The target is the ferredoxin CarAc from Pseudomonadota, represented by this sequence: MTIIQRSVWVNLMAERTALCQASSLEVGAMARFEVAGEDPLLLINDGGEFRLIDDDCTHAIASLSEGRLEGGVIFCPLHGGSFDIRTGKARSLPCKQTLRTHKVSVKDGVVYYEG

The starting binder is an antibody Fv: VH: EVQLVQSGAEVKKPGASVKVSCKASGYKYTQTWFYWVRQAPGQGLEWIGEIFPEDSDTNFNEKFKSRATLTVDTSTSTAYLELSSLRSEDTAVYYCARSNRLAYWGQGTLVTVSS VL: DIQMTQSPSSLSASVGDRVTITCKASQNIDIGLAWFQQKPGKAPKGLIYSVKLLQSGVPSRFSGSGSGTDFTLTISSLQPEDFATYYCQQHYDDESTFGQGTKVEIK

A model of the two together, with the target as the first chain:
Amino acid sequence: MTIIQRSVWVNLMAERTALCQASSLEVGAMARFEVAGEDPLLLINDGGEFRLIDDDCTHAIASLSEGRLEGGVIFCPLHGGSFDIRTGKARSLPCKQTLRTHKVSVKDGVVYYEG
Amino acid sequence: EVQLVQSGAEVKKPGASVKVSCKASGYKYTQTWFYWVRQAPGQGLEWIGEIFPEDSDTNFNEKFKSRATLTVDTSTSTAYLELSSLRSEDTAVYYCARSNRLAYWGQGTLVTVSS
Amino acid sequence: DIQMTQSPSSLSASVGDRVTITCKASQNIDIGLAWFQQKPGKAPKGLIYSVKLLQSGVPSRFSGSGSGTDFTLTISSLQPEDFATYYCQQHYDDESTFGQGTKVEIK
Repeated sequence: MTIIQRSVWVNLMAERTALCQASSLEVGAMARFEVAGEDPLLLINDGGEFRLIDDDCTHAIASLSEGRLEGGVIFCPLHGGSFDIRTGKARSLPCKQTLRTHKVSVKDGVVYYEG
Repeated sequence: EVQLVQSGAEVKKPGASVKVSCKASGYKYTQTWFYWVRQAPGQGLEWIGEIFPEDSDTNFNEKFKSRATLTVDTSTSTAYLELSSLRSEDTAVYYCARSNRLAYWGQGTLVTVSS
Repeated sequence: DIQMTQSPSSLSASVGDRVTITCKASQNIDIGLAWFQQKPGKAPKGLIYSVKLLQSGVPSRFSGSGSGTDFTLTISSLQPEDFATYYCQQHYDDESTFGQGTKVEIK
């Protein structure tokens, strides 16, 4: 009797994307990433912990990678709007809508987007 | 892959209302805008407004604010534009778009207003 | 209300030409500008956002520059598939406006 289970394993191998070496992004630095099938992502080294958020501002057509990062707050390059990098919640007007936050992990010195 | 599929063409008389639907598949985030844009025959693009599915917040072109209603059904990932008190100059192709950078567009819905 | 004025309204060009389209805002919009391409009978396609950032899959011959009120879309070497109408869009605050369009035609 032959048991065939090959197709199930293909689906179990997907879902994470290598972004960069952890050592390539210094504390307090950020970098924009393009991942197939996703909106642009912004990786932040927050005091040695990696945060991953949407790069698109929710208020206007603007990349947050063009803004500035201060003490756990990312400022949109437009109007002084800002977001908490841990929760994605808007911190200052005119930003109101919450950014998406994404799961990230570090394994063997590599930072992964976990889908 | 992301697809936005709009409802079919409509023929209306002046004074009537029309409701156009836009169903997003492959993109189910509630924290990005749906946009509505129209194009009259031989003319350029005209922004109508936008809706944020998570909280149903809206912004409108002042020209349409008194006649346009935007709604969203997050369970089906479907946005709706209803335009009332139609006139001949409302004859146009109506487009929906998604992501905060308008990366994904529907195929357009022709609305013809004639007596 | 922020008005967006494109120049020229149309132009003729040959394959291989460098094409420049400008967009002027009636007031400062900082970097809140995007560019779209539209072919007849088709929906618009996003090219550039935040002045200079390419949308996914957009060829590197497209580039954007500018800030404040004056913005430029450049096609460094025009290809046959680039004959289309191009629109700028501002979305600086809660409202958005498109420029009137620039038609790029075969010479």

The site lies mostly in loops. Its centre is the target segment D56 to S63, which presents H59 and the nonpolar A60 and I61. Around it lie the target's acidic E38 and D39 with P40, its R32, the pair L78 and H79, and a polar stretch from K96 to R100. The heavy chain (HC) faces the acidic residues and the polar stretch, while the light chain (LC) covers H59, I61, L78 and H79.

Binder residues carry an HC or LC prefix, unprefixed residues belong to the target, and numbering is sequential along each chain. All structures and effects on binding come from a structure prediction model, so they are presumably sensible estimates, but none has been measured. Each mutant is built from and compared with the template, the best design up to that point.

## Mutant 1: HC 101 and LC 31, 50, 53

HC R101K, LC I31F, LC S50N and LC L53D together are far inferior by the score. The mutant cannot be placed reliably on the target, leaving only the old contacts to interpret. HC R101 forms salt bridges with both D39 and D56, an arrangement that lysine may struggle to reproduce without arginine's broad guanidinium group. However, the packing of LC I31 against P77 and L78 and the hydrogen bond from LC S50 to the S63 backbone are also at stake, and LC L53D adds an acid near E66.

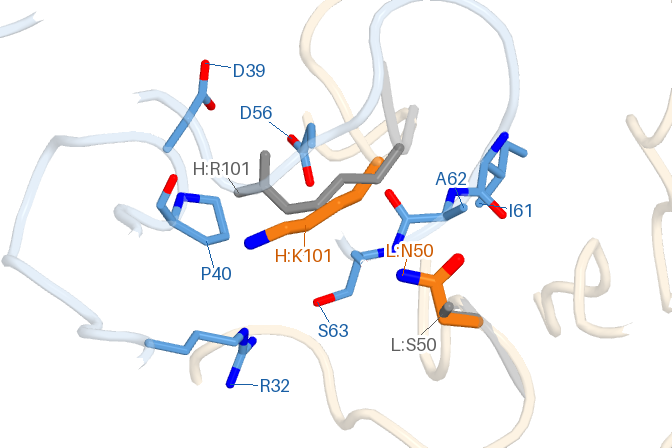
HC R101K and LC S50N are laid onto the template's pose near R32, D39, D56 and S63, with old side chains gray, new ones orange and target residues blue. These views use one predicted model apiece and draw its polar contacts as dashes; the text follows the consensus of the predictions, so the two can differ.

## Mutant 2: HC 55

With HC D55K alone, the antibody is far less likely to bind, by the model. The aspartate hydrogen-bonds to Q97 in the template, whereas the mutant has no dependable pose. Lysine cannot accept a hydrogen bond, and its positive charge probably suits a surface bearing K96 poorly.

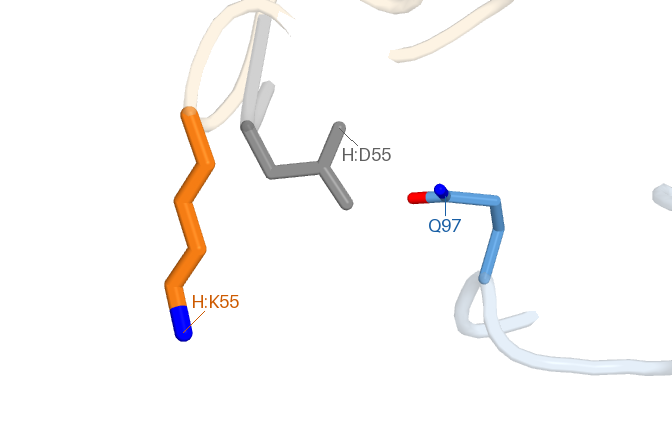
HC D55K is shown beside Q97.

## Mutant 3: HC 29 and LC 91

When HC Y29R is paired with LC H91Y, the modelled interface deteriorates. HC R29 replaces a hydrogen bond to E38 with salt bridges to E38 and D39, but brings its charge close to R100. LC Y91 still hydrogen-bonds to the I61 backbone and now reaches L78, although the original main-chain pairing is gone. I61 also exchanges its contact with LC A34 for one with HC L102. Repulsion from R100 or the altered fit around I61 may outweigh the new salt bridges.

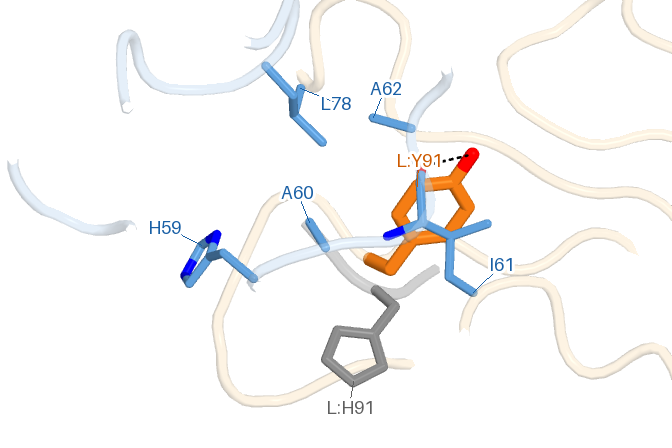
LC H91Y is shown with H59 to A62 and L78.

## Mutant 4: HC 100

The single mutation HC N100I is far superior by the score and enters the template. Asparagine rests against D56 and hydrogen-bonds to the C57 backbone. Isoleucine gives up that bond, keeps the D56 contact and extends onto A60 and I61. Covering these nonpolar side chains is plausibly worth more than a polar bond that water could also supply. Hydrogen bonds appear elsewhere too, from HC Y104 to D39 and from LC D93 to H59.

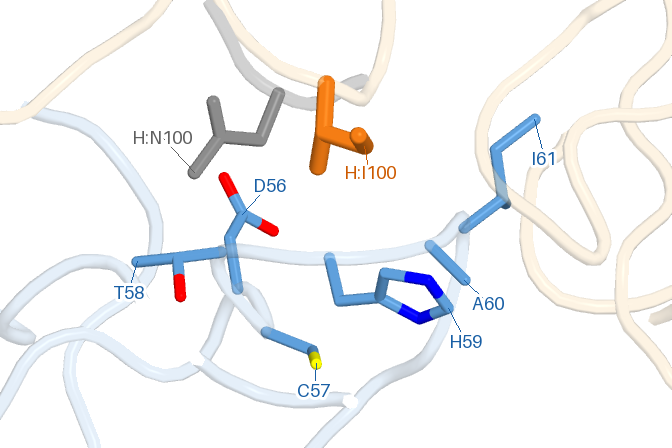
HC N100I is shown against the segment D56 to I61.

## Mutant 5: HC 33, 100 and LC 30, 53

HC W33F, HC I100N, LC D30G and LC L53N make binding far less likely, by the model, and no trustworthy complex emerges. The reversion removes the isoleucine that covers A60 and I61. Phenylalanine lacks the ring NH with which HC W33 can bond to the T58 backbone, and glycine has no side chain to replace LC D30 against L78. The reversion is a likely contributor, given mutant 4, but the shares cannot be separated.

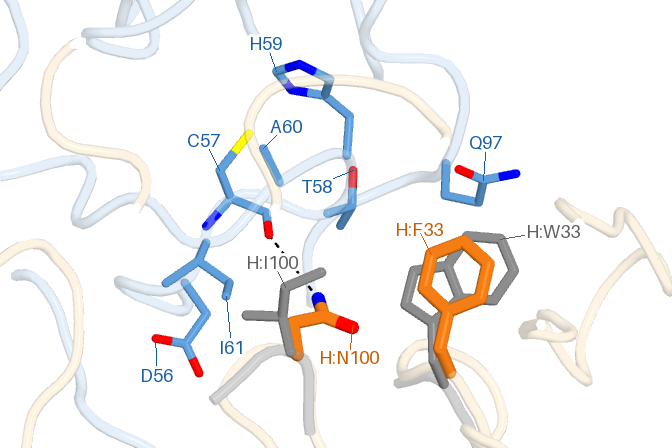
HC I100N and HC W33F are shown with D56 to I61 and Q97.

## Mutant 6: HC 99, 100 and LC 33, 50

Under HC S99I, HC I100Y, LC L33E and LC S50R, the modelled interface deteriorates sharply. LC R50 trades the serine's bond to S63 for salt bridges with the target's D55 and D56, while approaching the like-charged R32. HC Y100 retains D56 but loses A60 and I61, and HC I99 and LC E33 offer little direct contact. The binder shifts, with LC D93 reaching H79, HC Y27 leaving D39 and HC Q31 losing its bond to T98. The new salt bridges apparently cannot compensate for the disturbed fit.

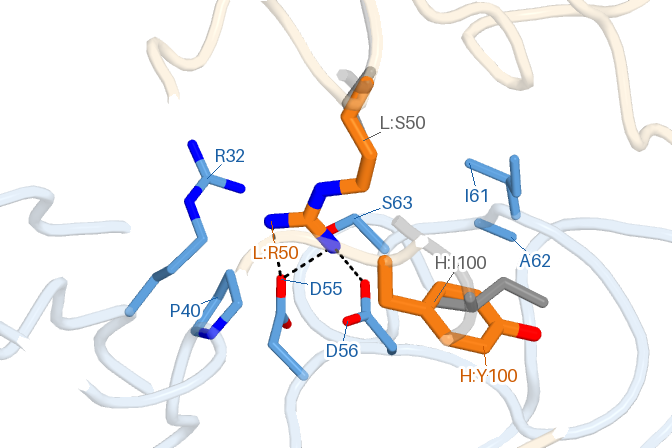
LC S50R and HC I100Y are shown near the target's R32, D55, D56 and I61, with the old binder laid onto the new pose.

## Mutant 7: HC 31

HC Q31E, on its own, is far inferior by the score. Glutamate still lies against R100 but forms no salt bridge with it, and the hydrogen bond to the T98 backbone disappears. This modest change in contacts hardly explains so large an effect. One possibility is the cost of partly burying a carboxylate without a well-placed partner.

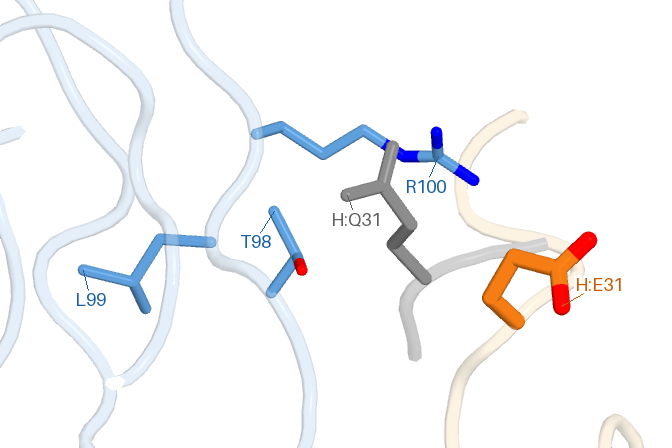
HC Q31E is shown with T98, L99 and R100.

## Mutant 8: HC 32 and LC 33

With HC T32S and LC L33V, the modelled interface improves, and both mutations are carried forward. HC T32 only grazes R100, and the serine has no consistent contact, while LC residue 33 stays at the fringe of I61. Elsewhere, LC D93 settles against H59, and HC Q31 loses its bond to T98, which is evidently dispensable. The smaller side chains may let their loops sit more comfortably, but their own contacts do not explain the gain.

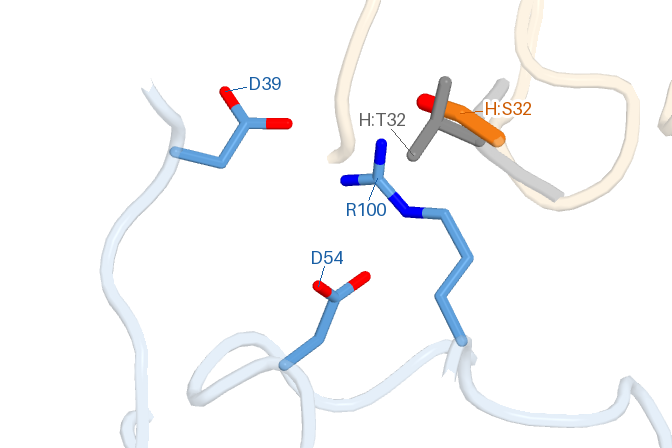
HC T32S is shown with D39, D54 and R100.

## Mutant 9: HC 31 and LC 32

HC Q31S with LC G32A leaves the score essentially level, and the template is retained. The serine only brushes T98 and R100, where glutamine lies firmly against the latter. The alanine, like the glycine, scarcely reaches I61 and L78, and LC Y92 loses its contact with L78. Read alongside mutant 7, this suggests that HC position 31 tolerates shortening better than a negative charge.

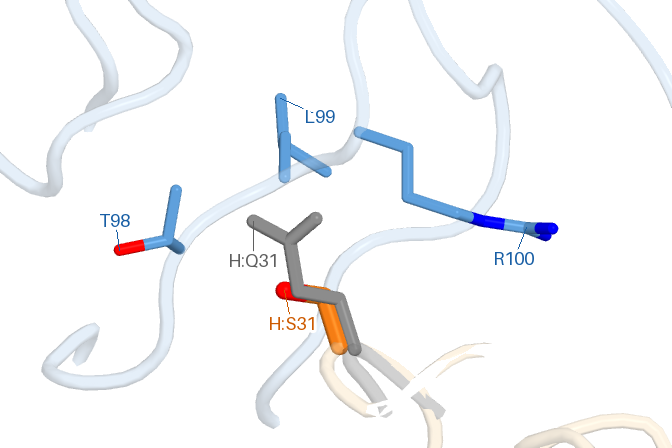
HC Q31S is shown with T98, L99 and R100.

## Mutant 10: HC 52 and LC 49, 92, 93

A mutant carrying HC F52N, LC Y49A, LC Y92D and LC D93R is far less likely to bind, by the model. Its position on the target is unresolved. In the template, HC F52 lies against Q97, LC Y49 hydrogen-bonds to R32, LC Y92 covers L78 and H79, and LC D93 bonds to H59. Stripping these aromatic rings while reversing the charge beside H59 probably removes support across the site, although no single cause is isolated.

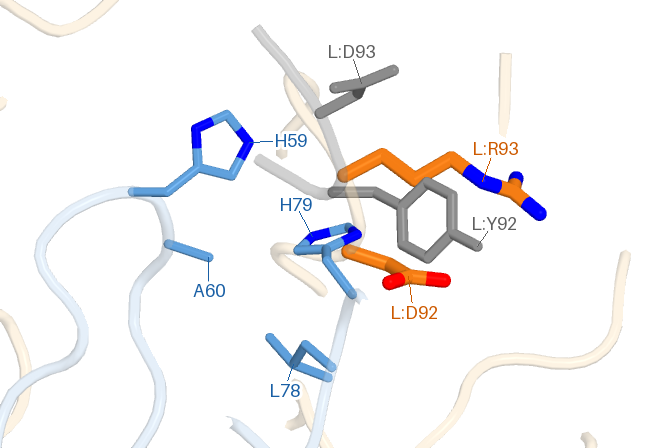
LC Y92D and LC D93R are shown with H59, A60, L78 and H79.

## Mutant 11: HC 31 and LC 31, 32, 50

The combination of HC Q31S, LC I31T, LC G32A and LC S50T is superior by the score and becomes the template. HC S31 here stays against R100, and HC E54 gains a hydrogen bond to T98. The LC contacts actually thin out: LC T31 gives up close packing with P77 and L78, LC T50 lacks the bond to S63, LC A32 remains peripheral, and LC Y92 leaves L78. Since HC Q31S and LC G32A together are neutral in mutant 9, one or both threonines probably matter, perhaps in concert with that pair. Their contacts do not reveal why.

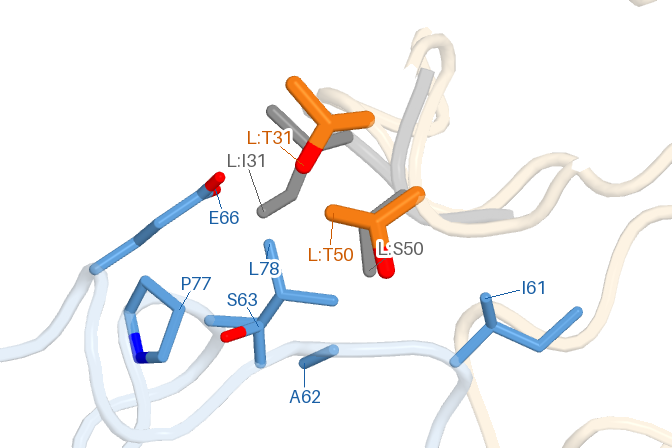
LC I31T and LC S50T are shown with I61 to S63, E66, P77 and L78.

## Mutant 12: HC 29 and LC 32

HC Y29F together with LC A32K is far inferior by the score, and the model finds no convincing pose. HC Y29 now simply lies against R100, which phenylalanine should also be able to do. Suspicion therefore falls more on LC A32K, which introduces a long, charged side chain beside the nonpolar I61 and L78, though neither mutation is tested alone.

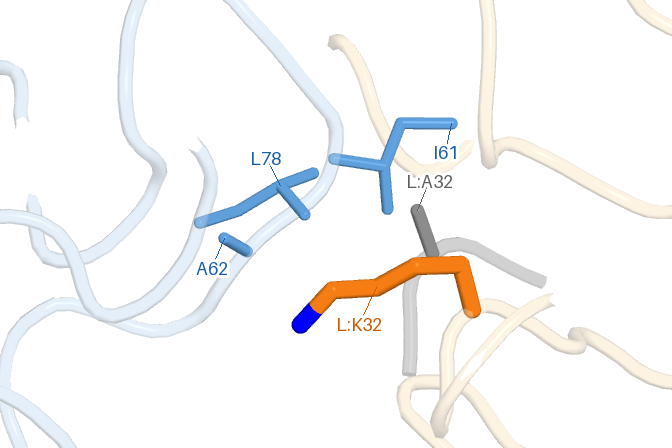
LC A32K is shown with I61, A62 and L78.

## Mutant 13: LC 49

After the framework mutation LC Y49K, the modelled interface deteriorates greatly. The tyrosine's hydrogen bond to R32 gives way to a salt bridge between lysine and D56. Meanwhile, HC I100 loses A60 and I61, and HC Y27 no longer packs against D39. Because D56 already pairs with HC R101, another cation probably adds too little to offset the lost packing.

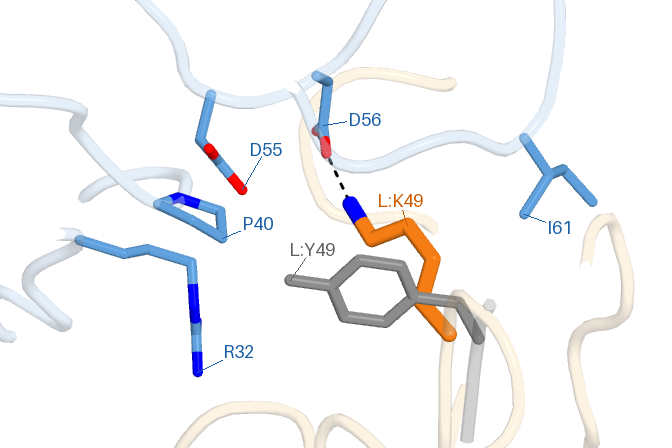
LC Y49K is shown with the target's R32, P40, D55, D56 and I61.

## Mutant 14: LC 30

With LC D30I, the antibody is about as likely to bind as before, by the model, so the template keeps its aspartate. Both side chains rest against L78. This contact seems to need no charge and to gain nothing from added hydrophobicity.

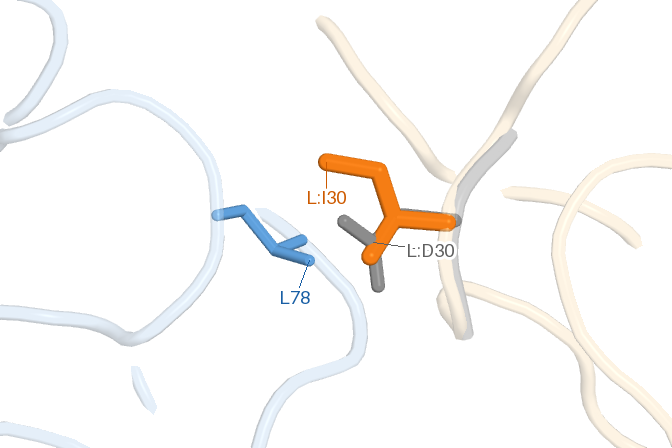
LC D30I is shown beside L78.

## Mutant 15: HC 52 and LC 50

The pair HC F52W and LC T50E is inferior by the score. Tryptophan keeps the Q97 contact and adds T58, while glutamate lies along A62 and S63 and bonds to the S63 backbone, which threonine only skims. However, HC E54 loses its bond to T98. That loss, or the cost of accommodating a larger ring and an extra charge, may outweigh the added contacts.

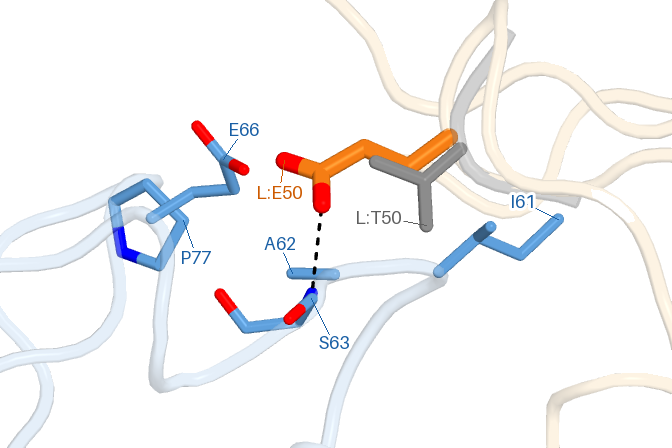
LC T50E is shown with I61 to S63, E66 and P77.

## The resulting design

The best design is mutant 11, which is far superior to the start by the score and has a confidently predicted interface. It carries HC Q31S, HC T32S, HC N100I, LC I31T, LC G32A, LC L33V and LC S50T.

Its sequence is: VH: EVQLVQSGAEVKKPGASVKVSCKASGYKYTSSWFYWVRQAPGQGLEWIGEIFPEDSDTNFNEKFKSRATLTVDTSTSTAYLELSSLRSEDTAVYYCARSIRLAYWGQGTLVTVSS VL: DIQMTQSPSSLSASVGDRVTITCKASQNIDTAVAWFQQKPGKAPKGLIYTVKLLQSGVPSRFSGSGSGTDFTLTISSLQPEDFATYYCQQHYDDESTFGQGTKVEIK

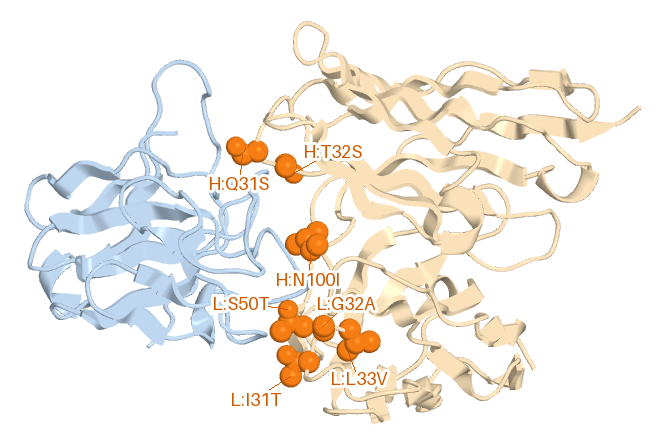
The whole complex is shown with the target pale blue, the binder pale orange and the side chains that differ from the start as orange spheres.

The predictions favor a nonpolar centre surrounded by specific polar contacts. The clearest preferences, each isolated by a single mutation, are isoleucine over asparagine at HC 100 against A60 and I61, aspartate over lysine at HC 55 facing Q97, and tyrosine over lysine at LC 49 beside R32. Combined mutations suggest, less firmly, keeping HC R101 between D39 and D56, the aromatic HC W33 and HC F52 against Q97, HC Y29 against R100, LC H91 at I61 and LC Y92 at H79. The modelled interface is completed by HC Y27 and HC Y104 at D39, and by acids: HC E54 at T98, HC D57 at K96, and LC D93 and LC D94 at H59.

At the margins, the predictions favor small, uncharged side chains at HC 31 and 32 and at LC 31 to 33 and 50, whereas LC 30 accepts either aspartate or isoleucine. They disfavor glutamate at HC 31 and, more tentatively, long charged residues at LC 32 and 50. They also argue against adding cations merely because the target offers acids, since every mutant that gains a salt bridge this way is inferior by the score.